Side-chain changes in a minibinder against a DUF1033 family protein

The target is a DUF1033 family protein from Carnobacteriaceae.

Target sequence: MYQIFFTEGEYEPWWFFEDWQSLIIKKIDYPDLNDAKIAYREFTQELANQYPYQKEKEPYLAAYWCEEEMVYCESCEDDIQLFHGVMLLKDEKVLE

Starting minibinder: SSLHERVHRYLIHVFHIMMIVGNPKAKEFKALAKLFKNGEASIDDMDKMLDIISELIEEEKNPLFADDLKAARTMLMMYKAQQ

A model of the two together, with the target as the first chain:
Amino acid sequence: MYQIFFTEGEYEPWWFFEDWQSLIIKKIDYPDLNDAKIAYREFTQELANQYPYQKEKEPYLAAYWCEEEMVYCESCEDDIQLFHGVMLLKDEKVLE
Amino acid sequence: SSLHERVHRYLIHVFHIMMIVGNPKAKEFKALAKLFKNGEASIDDMDKMLDIISELIEEEKNPLFADDLKAARTMLMMYKAQQ
Repeated sequence: MYQIFFTEGEYEPWWFFEDWQSLIIKKIDYPDLNDAKIAYREFTQELANQYPYQKEKEPYLAAYWCEEEMVYCESCEDDIQLFHGVMLLKDEKVLE
Repeated sequence: SSLHERVHRYLIHVFHIMMIVGNPKAKEFKALAKLFKNGEASIDDMDKMLDIISELIEEEKNPLFADDLKAARTMLMMYKAQQ
């Protein structure tokens, strides 16, 4: 099963720290990989139009942000960037 | 935003990840990043941060994290070169 995950969090989605699923705000299941790839490109295009900053990593990992969306990080003693993430995964794993 | 502000955002991001993973140099890096934010970091302070980032890159086995570290190093090197 392929999934597209949308995340919001204090770091990019691709770190996969122990509790990474807690960042998920939306999931869409795709039985077909080609459908998932098309959808991923459409979702990332929409976010690229909405946010001035972006970073993409192969395969199918992306982060989008704007300078105005920040959260206070107590351990940092500073505000840190909020990231909007999009990932295409197979069974919750990065594609090969 | 200015180059200084953008570089600081990369540095605080590196610190945040170092804290999450429990890196032993996180506290030193935080102090250096704070000096940088305040406009008080010397060339030596920036070199110390670059050395720490380079050590992280050398030890990192996750290619996604290594790429983020390399981006931060590049941004700090660019800023340092303009000083």

All structures and binding outcomes here are computed predictions, and none has been measured in an experiment.

The first variant changes binder His13 to Asp and Phe65 to Asn, and it is predicted to bind more weakly than the starting design, which serves as the baseline. His13, on helix 1, rests against target Tyr11, Glu12 and Phe83 and hydrogen bonds to Glu12. Aspartate holds no stable contact there, perhaps because it is short and repelled by the glutamate. On helix 4, Asn65 still touches target Trp15. Position 13 is the likelier culprit, but the two mutations are not separated.

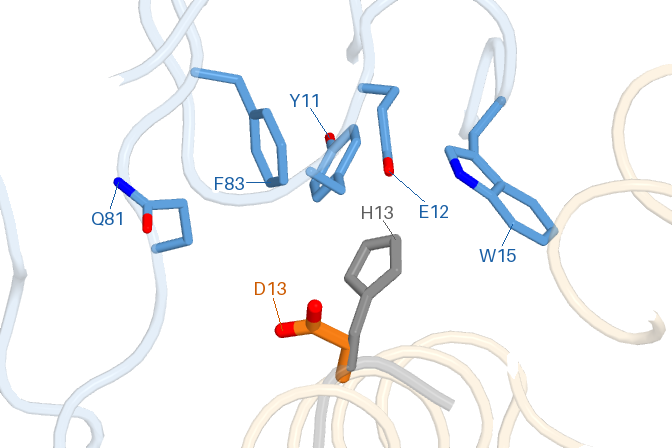
Binder His13 to Asp, with the old side chain in gray, the new one in orange, and target Tyr11, Glu12, Trp15, Gln81 and Phe83 in blue. In every panel, a dashed line is a polar contact in that particular model; a bond that most other predictions lack is treated as absent in the text.

With binder Val21 to Pro, predicted affinity falls sharply. The valine lies against target Phe17, whereas the variant cannot be placed reliably on the target. Proline lacks the backbone hydrogen that a helix uses for bonding, so it probably distorts this end of helix 1.

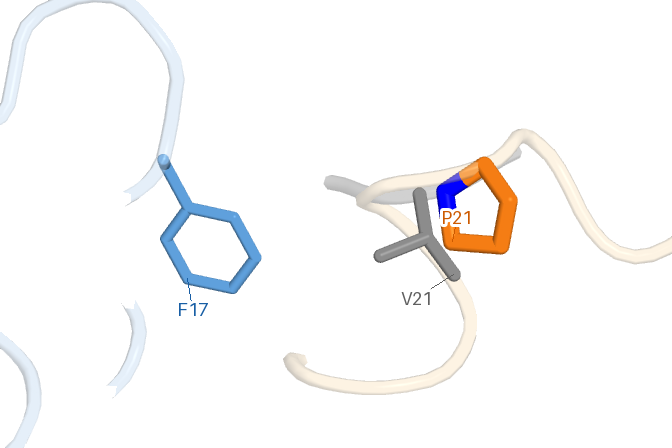
Binder Val21 to Pro beside target Phe17, with the variant superimposed on the baseline pose.

Changing binder Lys30 to Tyr leaves predicted binding about the same. This helix 2 lysine forms a salt bridge with target Glu77, touches Cys76 and hydrogen bonds to the backbone of Ser75. Tyrosine gives up the salt bridge but stays against Cys76 and bonds to its backbone instead. It looks like an even trade, and the baseline keeps lysine.

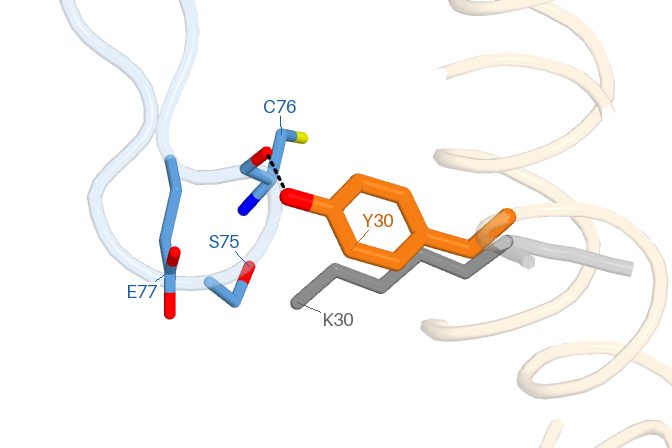
Binder Lys30 to Tyr near target Ser75, Cys76 and Glu77.

Binder Ile17 to Phe comes out behind in the prediction. The isoleucine, on helix 1, faces an aromatic patch made of target Tyr11, Trp15 and Phe17. Phenylalanine keeps those partners and adds a hydrogen bond from its backbone to Tyr11, while binder His13 loses its packing against target Glu12. The ring may shift the helix a little, but the contacts do not clearly explain the loss.

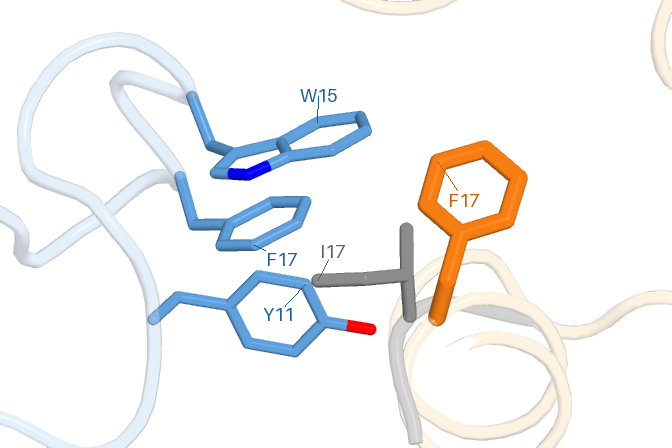
Binder Ile17 to Phe among target Tyr11, Trp15 and Phe17.

The next variant combines binder Ile20 to Tyr with Lys37 to Asp, and predicted binding is much weaker. In the baseline, Ile20 covers target Tyr11 and Phe17, and Lys37, on helix 2, pairs with target Asp78. The variant has no dependable bound structure. Tyrosine could crowd the aromatic patch and aspartate could repel Asp78, and either or both may be responsible.

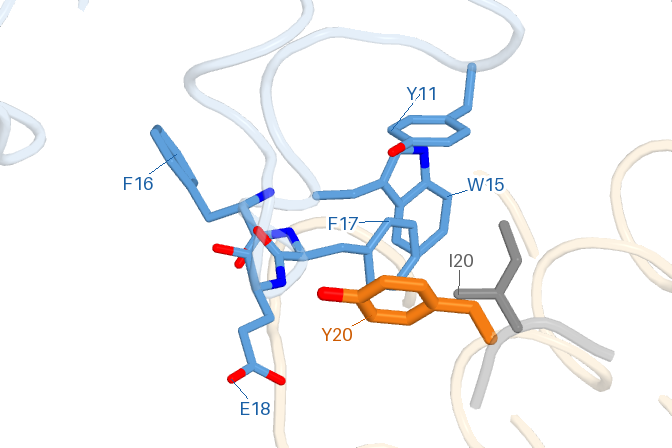
Binder Ile20 to Tyr, overlaid on the baseline pose, with target Tyr11, Trp15, Phe16, Phe17 and Glu18.

Binder Ile17 to Trp together with Ile20 to Val is computed to be unfavorable. Both isoleucines reach target Tyr11, and neither replacement does: the tryptophan touches target Trp15 and Phe17, and the valine only Phe17. Binder His13 also loses its packing with target Glu12 and Phe83. Enlarging one side chain while trimming its neighbor seems to cover this surface less well.

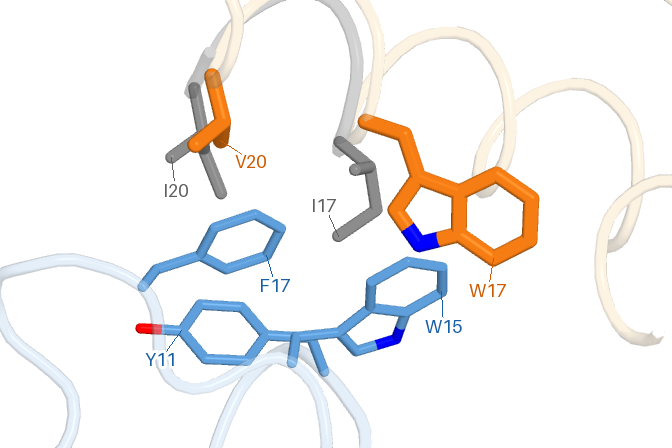
Binder Ile17 to Trp and Ile20 to Val, with target Tyr11, Trp15 and Phe17.

When binder Ile17 goes to Tyr, predicted affinity falls. The tyrosine meets target Trp15 and Phe17 but misses Tyr11, which isoleucine reaches. Packing is also lost between binder Arg9 and target Glu67, and between binder His13 and target Glu12. In this baseline, a ring at position 17 appears to disturb how helix 1 sits.

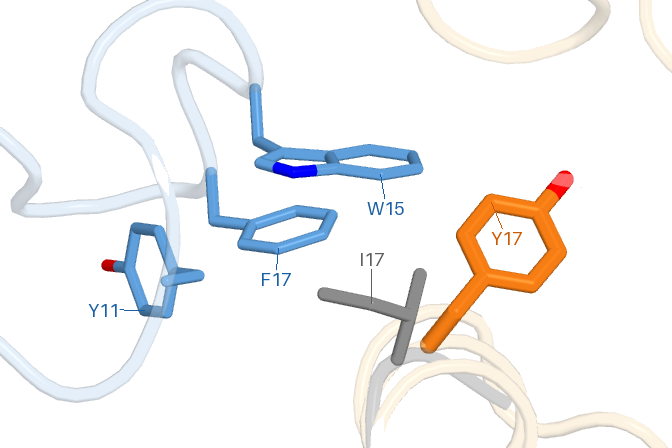
Binder Ile17 to Tyr alongside target Tyr11, Trp15 and Phe17.

The variant with binder Arg9 to Glu is predicted to bind far more weakly. Arg9, on helix 1, forms a salt bridge with target Glu67, and after the charge reversal no convincing complex emerges. Repulsion is a reasonable inference, since the target surface facing this helix is rich in acidic residues.

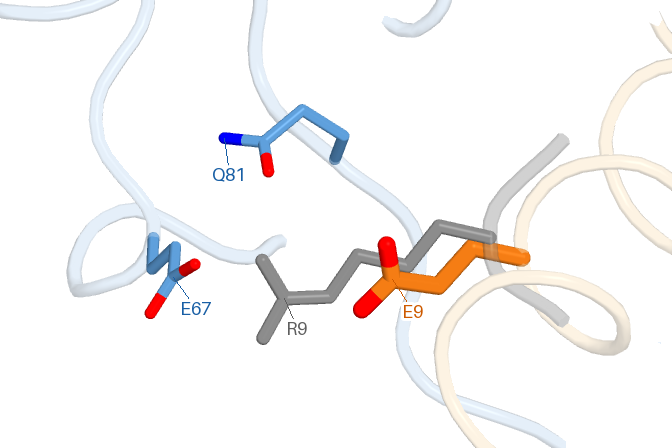
Binder Arg9 to Glu, shown with target Glu67 and Gln81.

Pairing binder Lys37 to Leu with Asp68 to Asn gives weaker predicted binding. Leucine only grazes target Asp78, where lysine makes a salt bridge. Asp68, on helix 4, pairs with target Lys55 and Lys57, hydrogen bonds to Trp14 and lies against Trp14 and Trp15, while asparagine makes just a hydrogen bond to Lys55. Charge pairs disappear at two separate sites, so the loss cannot be assigned to either.

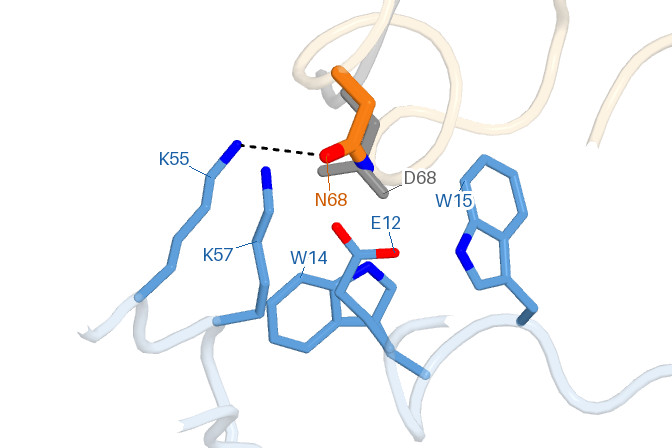
Binder Asp68 to Asn amid target Glu12, Trp14, Trp15, Lys55 and Lys57.

Binder Arg9 to Gln comes out roughly level with the baseline and is not kept. The salt bridge to target Glu67 is gone, and glutamine merely brushes target Met70 and Gln81. That bridge therefore looks dispensable, which suggests that the trouble with glutamate here is its negative charge.

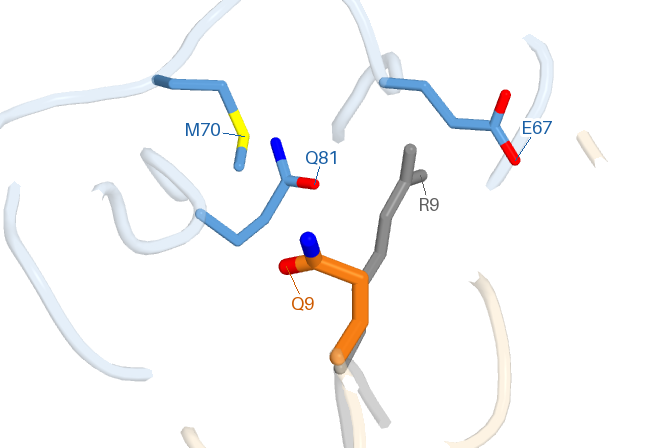
Binder Arg9 to Gln, with target Glu67, Met70 and Gln81.

With binder Phe65 to Ile, predicted affinity is essentially unchanged. Both side chains rest on target Trp15, so this contact does not seem to need a ring. Binder Arg9 gains contact with target Met70, while binder Ile12 and His13 lose some packing. Similar His13 losses in earlier variants may therefore not explain those outcomes by themselves. The baseline stays as it is.

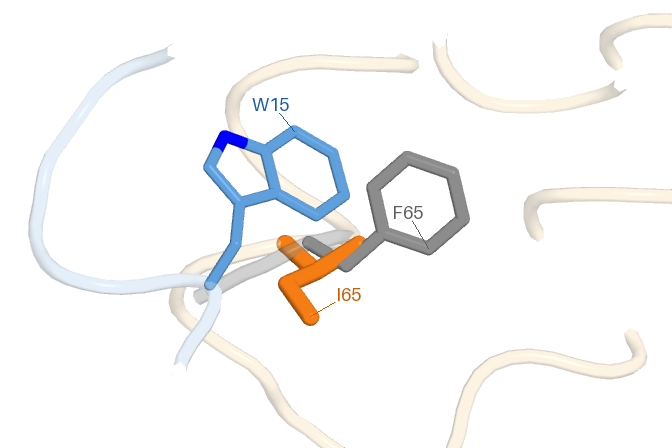
Binder Phe65 to Ile next to target Trp15.

A variant carrying binder Lys37 to Tyr and Asp68 to Lys comes out far behind in the prediction. Its position on the target is too uncertain to read contacts from. Chemically, tyrosine cannot replace the salt bridge to target Asp78, and the new lysine would face target Lys55 and Lys57, turning attraction into repulsion. Both mutations may contribute.

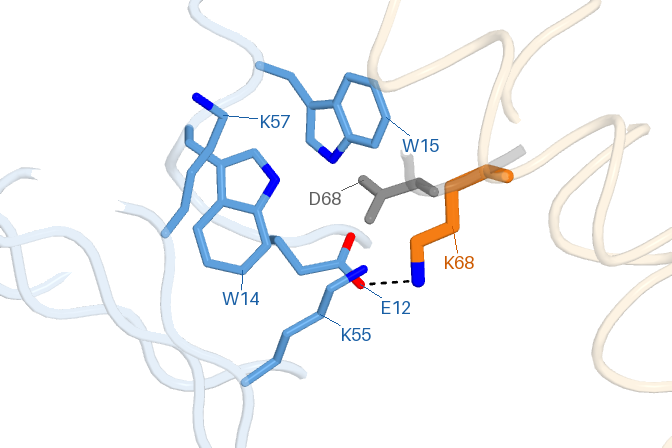
Binder Asp68 to Lys, with target Glu12, Trp14, Trp15, Lys55 and Lys57.

Binder Asp68 to Thr is computed to be about neutral. Threonine touches target Trp15 but gives up the salt bridges to Lys55 and Lys57 and the hydrogen bond to Trp14. The aspartate also sits close to the like charge of target Glu12, so removing that repulsion may offset the lost bonds. The starting design remains the baseline.

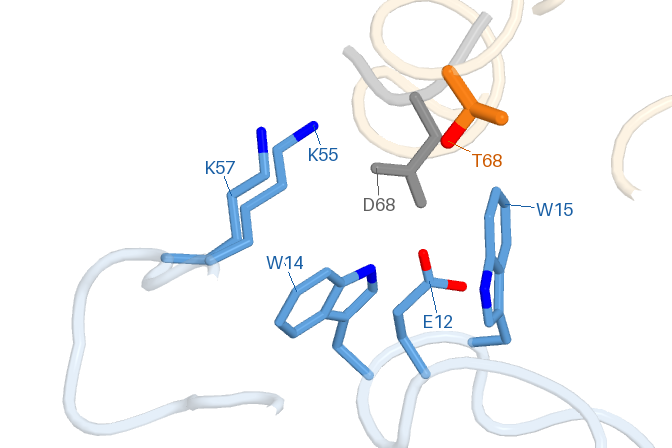
Binder Asp68 to Thr near target Glu12, Trp14, Trp15, Lys55 and Lys57.

Combining binder Leu64 to Tyr with Phe65 to Ile gives a variant that is predicted to bind more tightly. Leu64, on helix 4, contacts target Trp14 and Lys57 and bonds to Lys57 through its backbone. Tyrosine loses that bond but keeps the packing, extends to target Leu61 and hydrogen bonds to the backbone of Glu58. Ile65 stays on target Trp15, and binder Asn62, in the adjoining loop, gains hydrogen bonds to the backbones of target Trp14 and Trp15. Since Ile65 alone is neutral, the tyrosine probably drives the gain, though the two may cooperate. Both enter the new baseline.

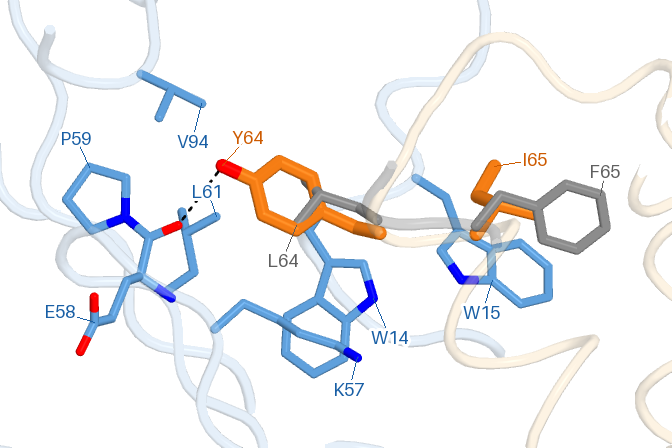
Binder Leu64 to Tyr and Phe65 to Ile, with target Trp14, Trp15, Lys57, Glu58, Pro59, Leu61 and Val94.

On this baseline, binder Ile12 to Arg plus Ile17 to Trp is computed to be strongly unfavorable. Ile12, on helix 1, only skims target Asp78, Asp79 and Ile80, whereas arginine makes a salt bridge to Asp78 and bonds to the backbone of Asp79. Ile17 now touches only target Trp15, and tryptophan adds Tyr11 and Phe17. Elsewhere, binder His8 loses a hydrogen bond to target Asp78, binder Phe15 leaves target Ser75, and binder His16 trades packing on target Glu10 for a bond to Asp78. The contacts do not account for so large a drop, and neither mutation is kept.

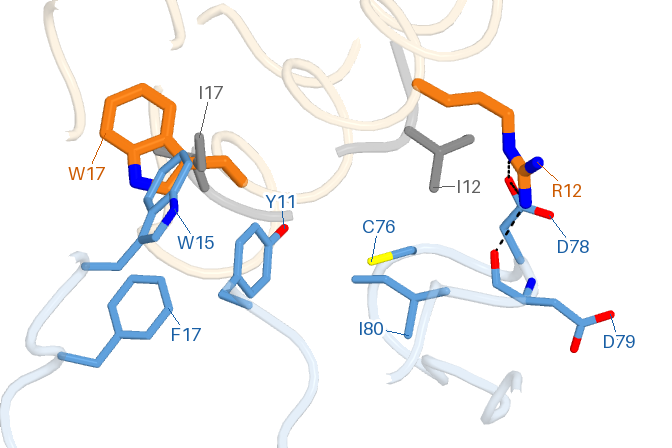
Binder Ile12 to Arg and Ile17 to Trp, with target Tyr11, Trp15, Phe17, Cys76, Asp78, Asp79 and Ile80.

Binder Ile17 to Tyr is now made alongside Tyr64 and Ile65, and predicted affinity rises. Tyrosine spans target Trp15 and Phe17, where isoleucine reaches only Trp15. Binder Asp68 gains a hydrogen bond to target Trp15, although binder His8 and Lys34 lose polar contacts. The same mutation is unfavorable in the starting design, and the difference may lie in what it replaces: there isoleucine already covers the aromatic patch, while here it leaves part of it free. Tyr17 is carried forward.

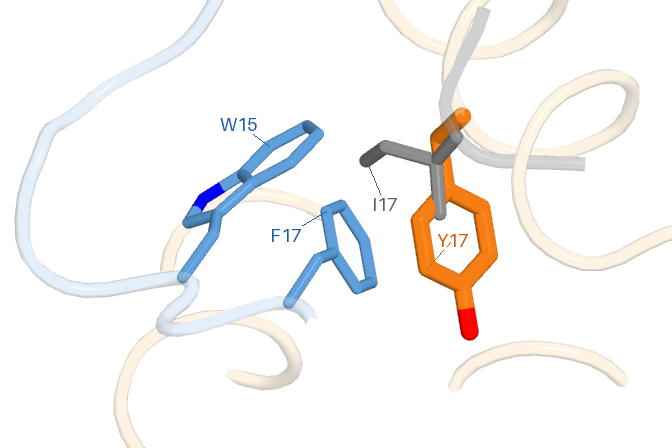
Binder Ile17 to Tyr beside target Trp15 and Phe17.

Binder Phe15 to Leu comes out ahead in the prediction. The phenylalanine, on helix 1, lies against target Ser75 and Cys76, and leucine keeps only Cys76. Nearby, binder His8 regains its hydrogen bond to target Asp78, binder Ile12 moves from target Cys76 to Asp78, and binder His16 bonds to the backbone of target Glu10. A few other contacts lapse, but the smaller side chain may let the helix settle better. Leu15 joins the baseline.

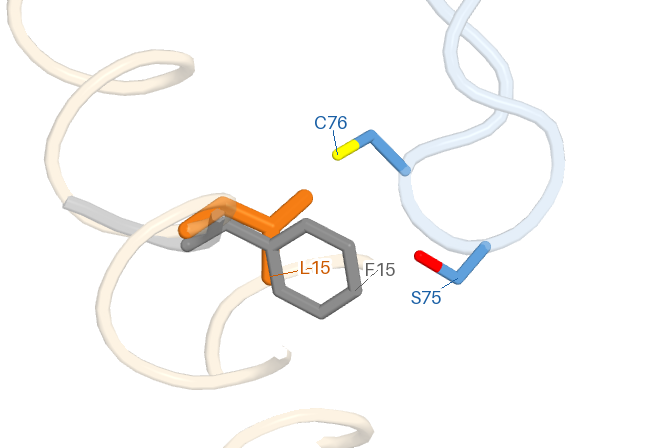
Binder Phe15 to Leu next to target Ser75 and Cys76.

That variant is the best overall. It carries Phe15 to Leu, Ile17 to Tyr, Leu64 to Tyr and Phe65 to Ile, its interface is modelled with confidence, and its predicted binding is far stronger than that of the start.

Final sequence: SSLHERVHRYLIHVLHYMMIVGNPKAKEFKALAKLFKNGEASIDDMDKMLDIISELIEEEKNPYIADDLKAARTMLMMYKAQQ

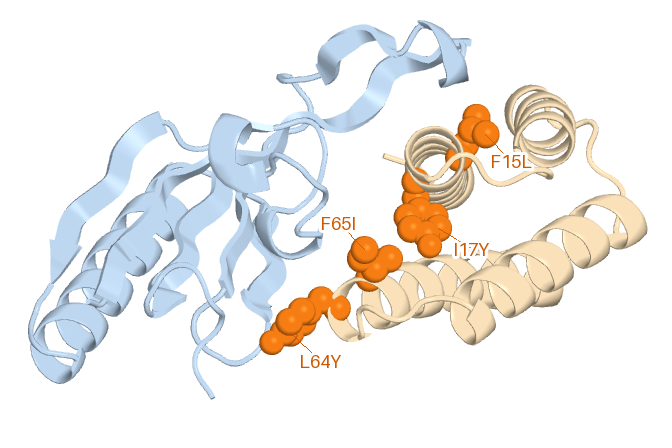
The whole final complex, with the target in pale blue, the binder in pale orange and the side chains that differ from the start as orange spheres.

For this target, the predictions favor a binder that covers the aromatic surface of target Tyr11, Trp14, Trp15 and Phe17 with largely hydrophobic side chains. Binder Ile20 and Val21 do this from helix 1, and position 65 accepts isoleucine or, in the starting design, phenylalanine. Tyrosine is favored at binder position 64, where it offers both packing and a hydrogen bond, and at position 17 once Tyr64 and Ile65 are present. Beside target Cys76, leucine is preferred to phenylalanine at binder position 15. Binder His13 and His16 combine packing with hydrogen bonds to target Glu12 and Glu10, though neither is tested alone.

Around that core, the best predicted design sets binder Arg9, Lys30, Lys34 and Lys37 against target Glu77 and Asp78, and binder Asp68 against target Lys55 and Lys57. Individual salt bridges appear replaceable, since binder Gln9, Tyr30 and Thr68 are each tolerated in the starting design. The predictions argue against an acid at binder position 9, proline at 21, and phenylalanine or tyrosine at 17 where isoleucine already covers the patch. With less certainty, because they come only in pairs, they also disfavor aspartate at 13, arginine at 12, tryptophan at 17, lysine at 68, and replacing Ile20 or Lys37.